# Designing a minibinder for a HIT domain-containing protein

The target was a HIT domain-containing protein from Katanobacteria.

Target sequence: MGDSDCLFCDIVRDKKAASRVLETKEFIVIENKYPKAPVHLLVVDKTHREKSDTMAGVYQSENYWDKLFYAVSQAVIKLNLDKIGYKVVINESKYYHYGHEHIHVIGGEIGGVESNEVRL

Starting binder: GEELRRRIELEVREKVDPETGRTFTRIKARVFEDGRVREVPLNLYREGDSYEIEFKGEPPTTVVPTSPPEVAAQLFALARAQ

Every structure and binding effect described here was computed, and none was measured.

## F76Y

We began in the binder's first helix, where F76 lay against the target's M55, W65, F69 and I90. Replacing it with tyrosine was predicted to be neutral, so the starting design remained the baseline. The ring left M55, but its hydroxyl bonded to target E92, perhaps in compensation.

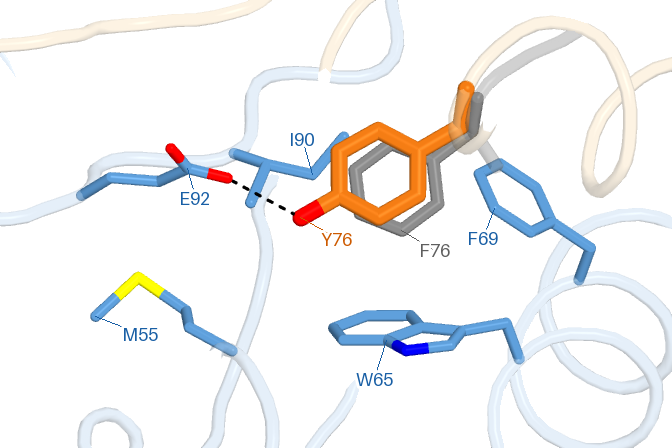
F76Y near target M55, W65, F69, I90 and E92, with the old side chain gray, the new one orange and target residues blue. Dashes in these pictures mark polar contacts in a single prediction; the text goes by what most predictions agree on, which may be fewer bonds.

## F32Q/A73W

Binder F32, on the second strand, touched target N116, while the helical A73 touched target F69. This design was predicted to bind more weakly and was dropped. Q32 found no lasting partner; W73 added target W65 and D66, but binder F76 lost M55. Either the missing ring or the added bulk could have been responsible.

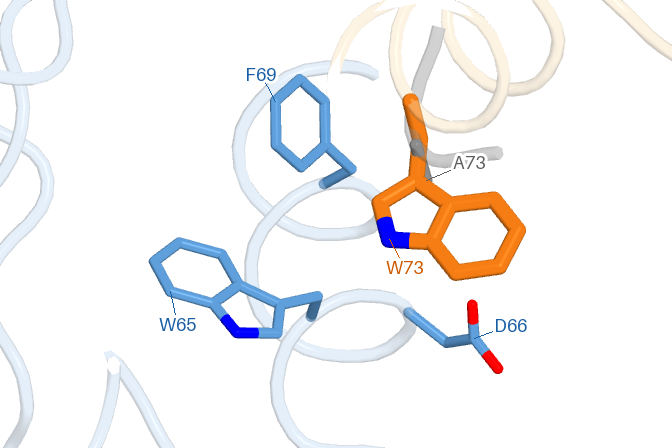
A73W beside target W65, D66 and F69.

## E14P/K56D

On the binder's first strand, E14 only grazed target D82, and K56, in a loop, had no regular contact. The pair was predicted to be beneficial and became the new baseline. P14 settled against target K83 and I84, while D56 stayed unengaged. Trading an acid near D82 for a nonpolar ring may have helped, though neither replacement was tested alone.

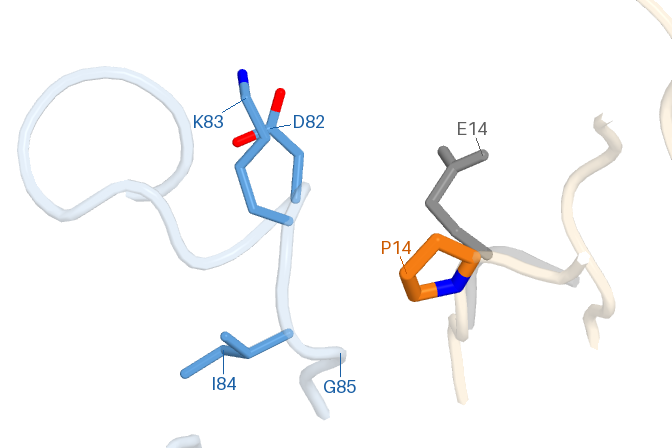
E14P with target D82, K83, I84 and G85.

## A72F/A73L

Back in the binder's helix, both alanines touched target F69, and A73 also met D66. Enlarging them left predicted binding about the same, and the baseline stood. F72 reached target Y86 and L73 reached W65, but binder L10 lost target F69. The helix may simply have taken over surface from the strand.

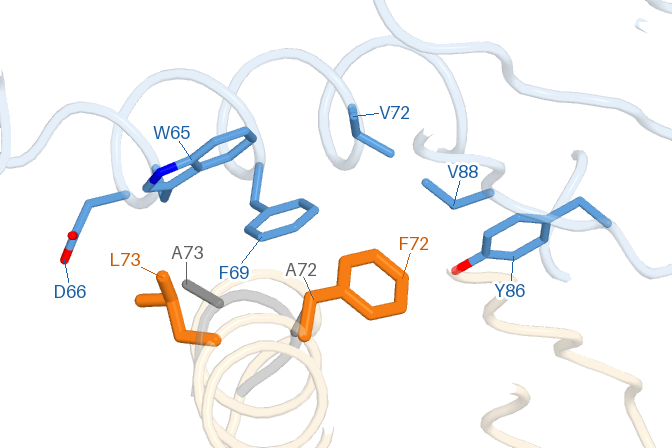
A72F/A73L among target W65, D66, F69, V72, Y86 and V88.

## P69T

Binder P69, in the same helix, rested on target S73. With threonine there, the design was predicted to bind more tightly, and we carried it forward as the baseline. T69 still touched only S73, so the local contacts did not explain the gain. Farther away, binder L10 now nestled against target V88, and binder R7 reached S115 and N116. Removing the rigid proline may have let the binder seat differently.

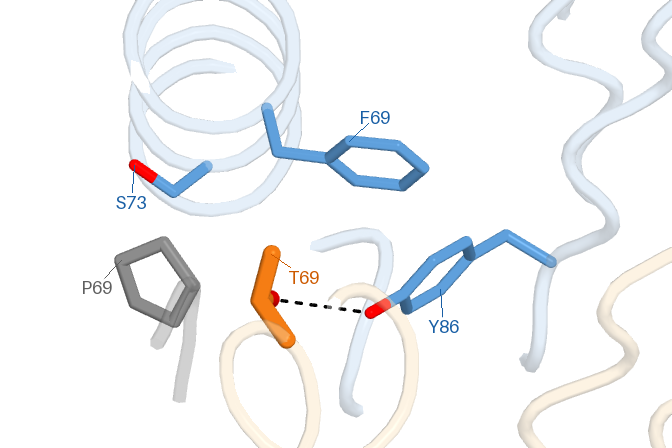
P69T near target F69, S73 and Y86, with the old binder superimposed on the new pose.

## R6K/E11D

The binder's loop residue R6 held target E92 through a backbone hydrogen bond, packing and a salt bridge; its strand residue E11 leaned on target K87. The two replacements were predicted to be neutral and were not kept. K6 retained only the backbone bond, and the shorter D11 hardly reached Y86 or K87. Neither original side chain appeared essential.

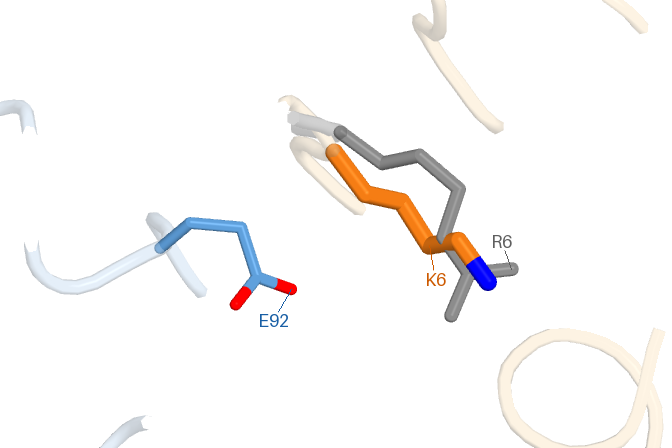
R6K, from the double replacement, beside target E92.

## R6K

What about changing only binder R6, the salt-bridge partner of target E92? Predicted binding was essentially unchanged, as was the baseline. Lysine kept the backbone bond and packing without the salt bridge, suggesting that this charge pair contributed little.

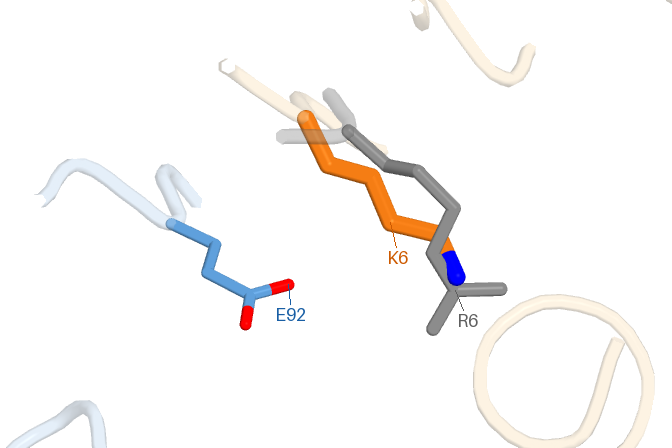
R6K beside target E92.

## L4N

Binder L4 sat in a loop, just brushing target E92 and K94. Asparagine was predicted to be neutral there and was not adopted. It merely skimmed target S93, so this position probably had little to gain or lose.

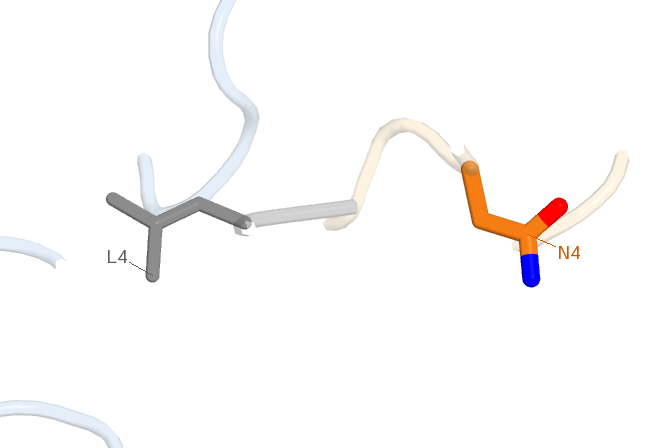
L4N, with the old binder superimposed on the new pose and no target residue close enough to draw.

## L10K

In the binder's first strand, L10 touched target F69 and V88 and shared a backbone hydrogen bond with V88. The lysine design was predicted to bind far more weakly, and we discarded it. No reliable bound arrangement emerged, so its contacts could not be read. The likely problem was placing a charge against a nonpolar surface that could not repay the loss of water.

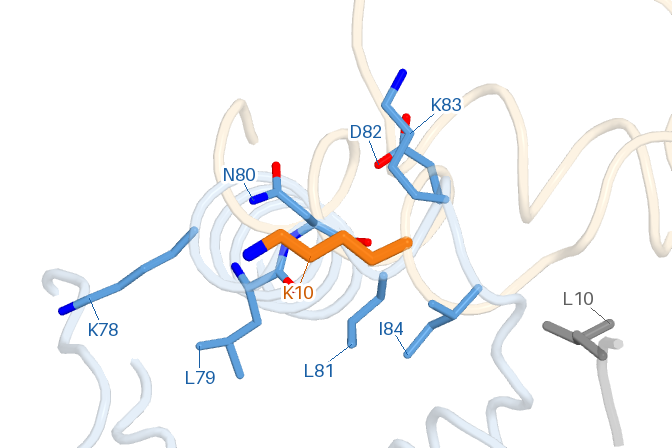
L10K superimposed on the earlier design's pose, with target residues K78 through I84.

## E9K

One position back, binder E9 formed a salt bridge with target K87 and lay against V89. Reversing its charge was predicted to be strongly deleterious, so the baseline held. K9 still touched V89, but the salt bridge vanished, and binder F32 and F76 lost target N116 and M55, respectively. Repulsion from K87 was a plausible cause.

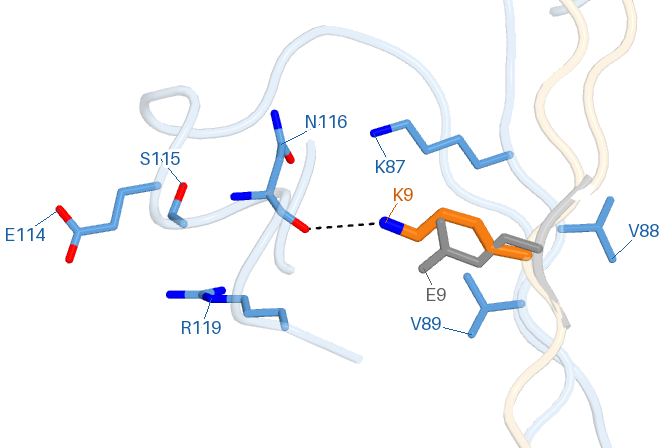
E9K near target K87, V89, E114, N116 and R119.

## R7F

Binder R7, on the same strand, contacted target V89 and N116 and hydrogen-bonded to the backbone of S115. Phenylalanine was predicted to weaken binding and was rejected. The ring touched only target N91, and binder L10 lost V88. The S115 and N116 contacts had also disappeared in the neutral R6K designs, so leaving V89 or disturbing the strand seemed the likelier cost.

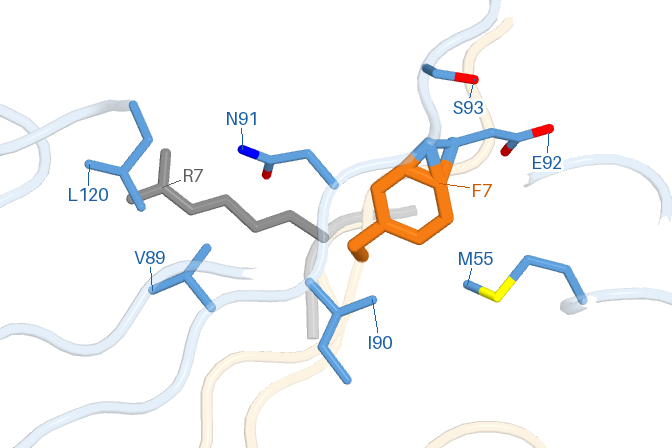
R7F among target M55, V89, I90, N91 and E92.

## R13Y/T69Y

The binder's strand residue R13 made only glancing contact with target I84 and G85, while its helical T69 sat on target S73. With two tyrosines, the design was predicted to bind much more weakly and was set aside. Y13 met target V113 and E114, hydrogen-bonding to the V113 backbone, and Y69 added target Y70. Yet binder L10 lost V88, and binder R7 lost S115 and N116. Either ring might have shifted the binder; the extra contacts alone did not account for the outcome.

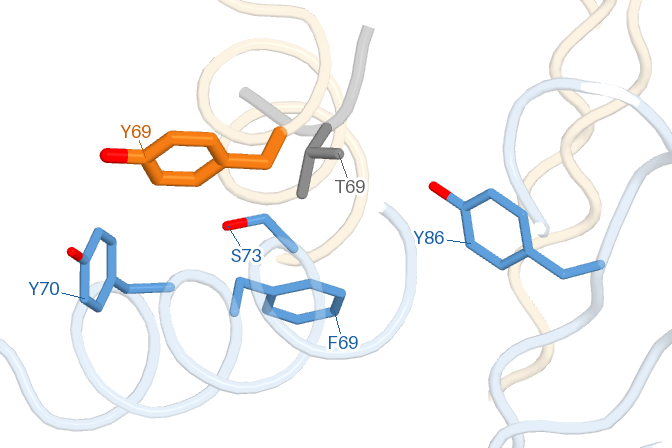
T69Y with target F69, Y70, S73 and Y86.

## R5F

Binder R5, another loop residue, scarcely touched target E92. This replacement was predicted to be neutral, leaving the baseline in place. Phenylalanine stayed just as peripheral, presumably finding no surface to cover.

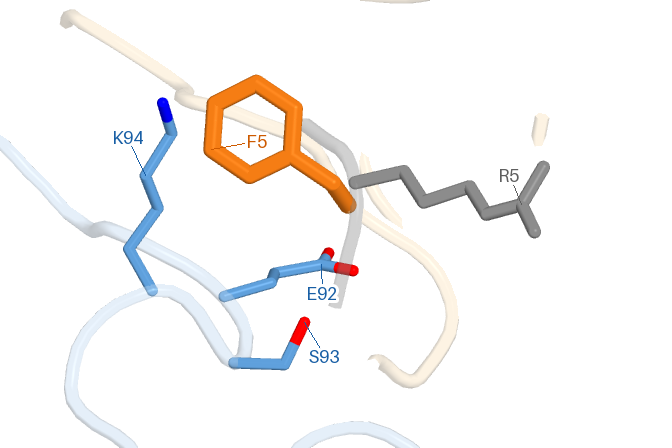
R5F near target E92, S93 and K94.

## P14T

We then returned to binder P14, which lay against target I84. Threonine made no appreciable difference to predicted binding, so proline stayed. T14 exchanged that packing for a hydrogen bond to the backbone of target D82. Apparently, either small, uncharged residue could serve here.

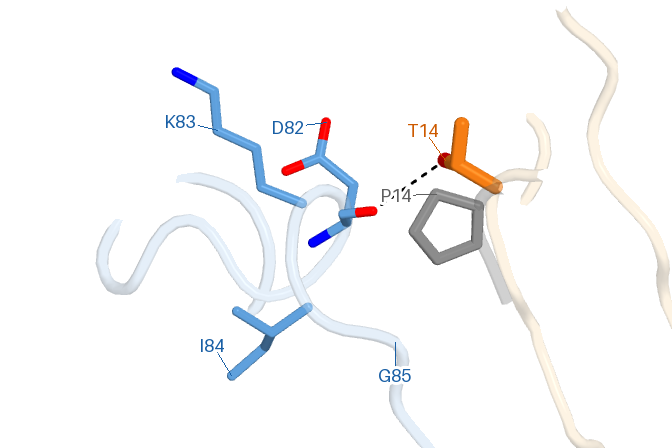
P14T with target D82, K83, I84 and G85.

## E11V

Binder E11 rested against target K87. Valine was predicted to be neutral and was not carried forward. It kept K87 and added target V113, while binder R13 and K28 formed salt bridges with target E114 and binder R7 lost S115 and N116. Unlike position 9, this position did not seem to need an acid.

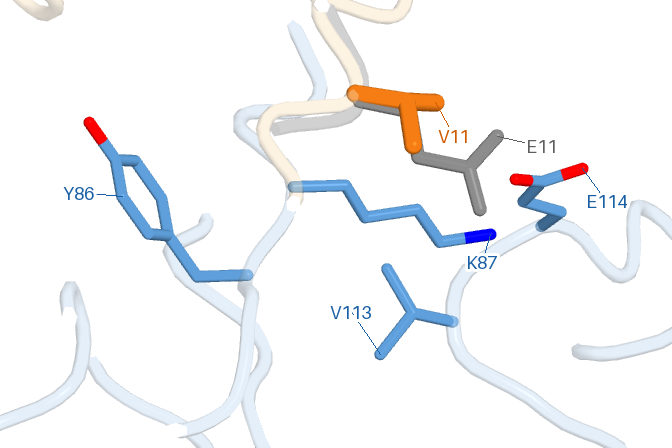
E11V among target Y86, K87, V113 and E114.

## F76W

Binder F76 still occupied the patch formed by target M55, W65, F69 and I90. With tryptophan, the design was predicted to bind more weakly, and we retained phenylalanine. W76 kept all but M55. Tyrosine had lost M55 too, but gained a hydrogen bond; the larger ring gained no partner and may have fitted less well.

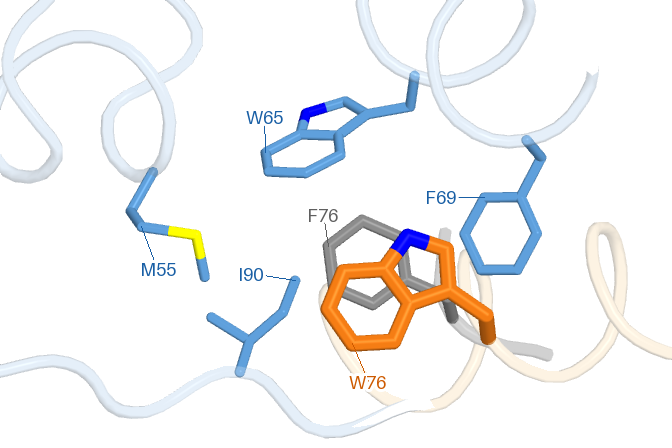
F76W against target M55, W65, F69 and I90.

## R7N/I8M

In the binder's strand, R7 engaged target V89, S115 and N116, and I8 paired its backbone with target I90. Replacing both was predicted to be highly deleterious, and the baseline stayed. M8 kept the backbone bond and added packing on I90, but N7 only brushed target I90, N91 and E92. Binder L10, F32 and F76 each lost a contact. As with R7F, losing arginine may have unsettled the strand, although methionine could have shared the blame.

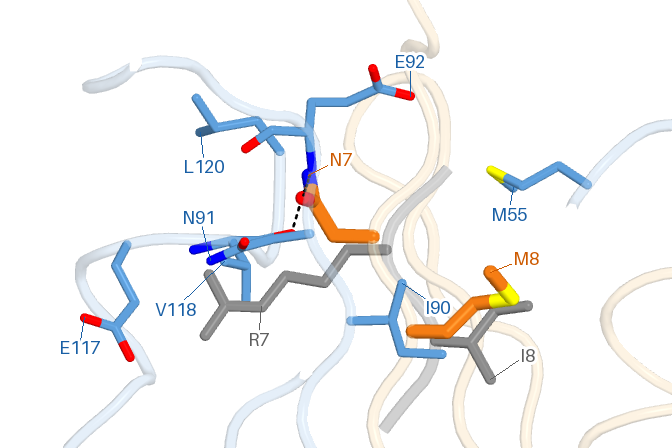
R7N/I8M near target M55, I90, N91, E92 and L120.

## L10E/F76L

Binder L10 touched target F69 and V88, and binder F76 covered target M55, W65, F69 and I90. This design was predicted to bind far more weakly and was not kept. The model gave no dependable placement for the binder. A charge at position 10 was again the likely culprit, though the smaller L76 may also have contributed.

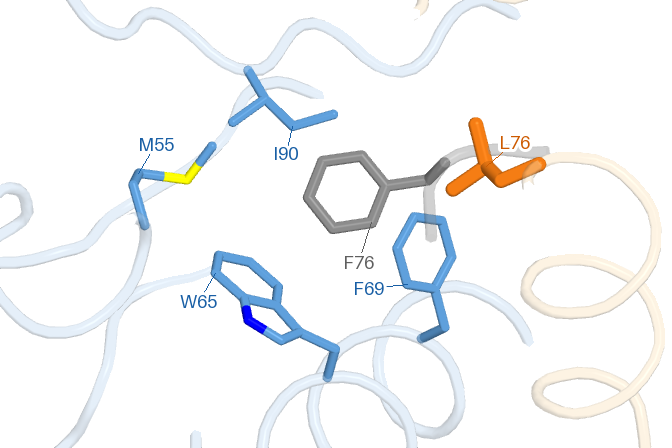
F76L superimposed on the earlier design's pose, with target M55, W65, F69 and I90.

## E14P/K56D/P69T

These replacements made up the best design overall, which was predicted to bind much more tightly than the start, with a confidently modelled interface.

Final binder: GEELRRRIELEVRPKVDPETGRTFTRIKARVFEDGRVREVPLNLYREGDSYEIEFDGEPPTTVVPTSPTEVAAQLFALARAQ

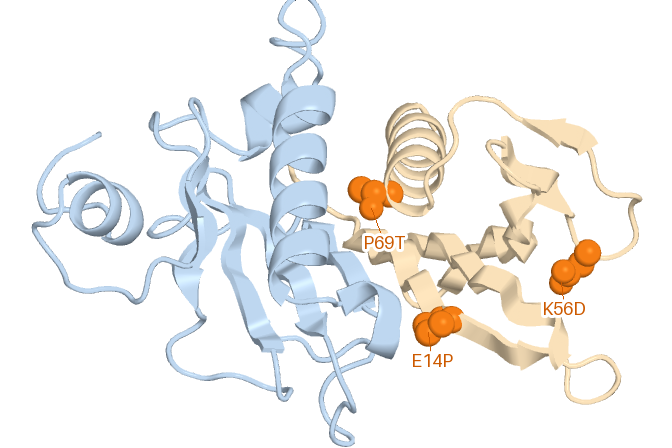
The final complex, with the target pale blue, the binder pale orange and side chains that differ from the start as orange spheres.

## What this target wants from a binder

The predictions favored a binder strand whose positions 6, 8, 10 and 12 paired backbones with target E92, I90, V88 and Y86. Along it, they favored arginine at 7 over V89, an acid at 9 facing K87, and nonpolar leucine at 10 against F69 and V88. In the binder's helix, position 76 did best with phenylalanine or tyrosine against target W65, F69 and I90, and position 69 with threonine beside target S73. Proline or threonine suited binder position 14, while positions 4, 5, 6 and 11 tolerated the replacements tried.

The predictions argued against a charge at binder position 10, lysine at 9, giving up arginine at 7, and tryptophan at 76, as well as the pairs F32Q/A73W and R13Y/T69Y. Bigger side chains often touched more of the target without improving predicted binding.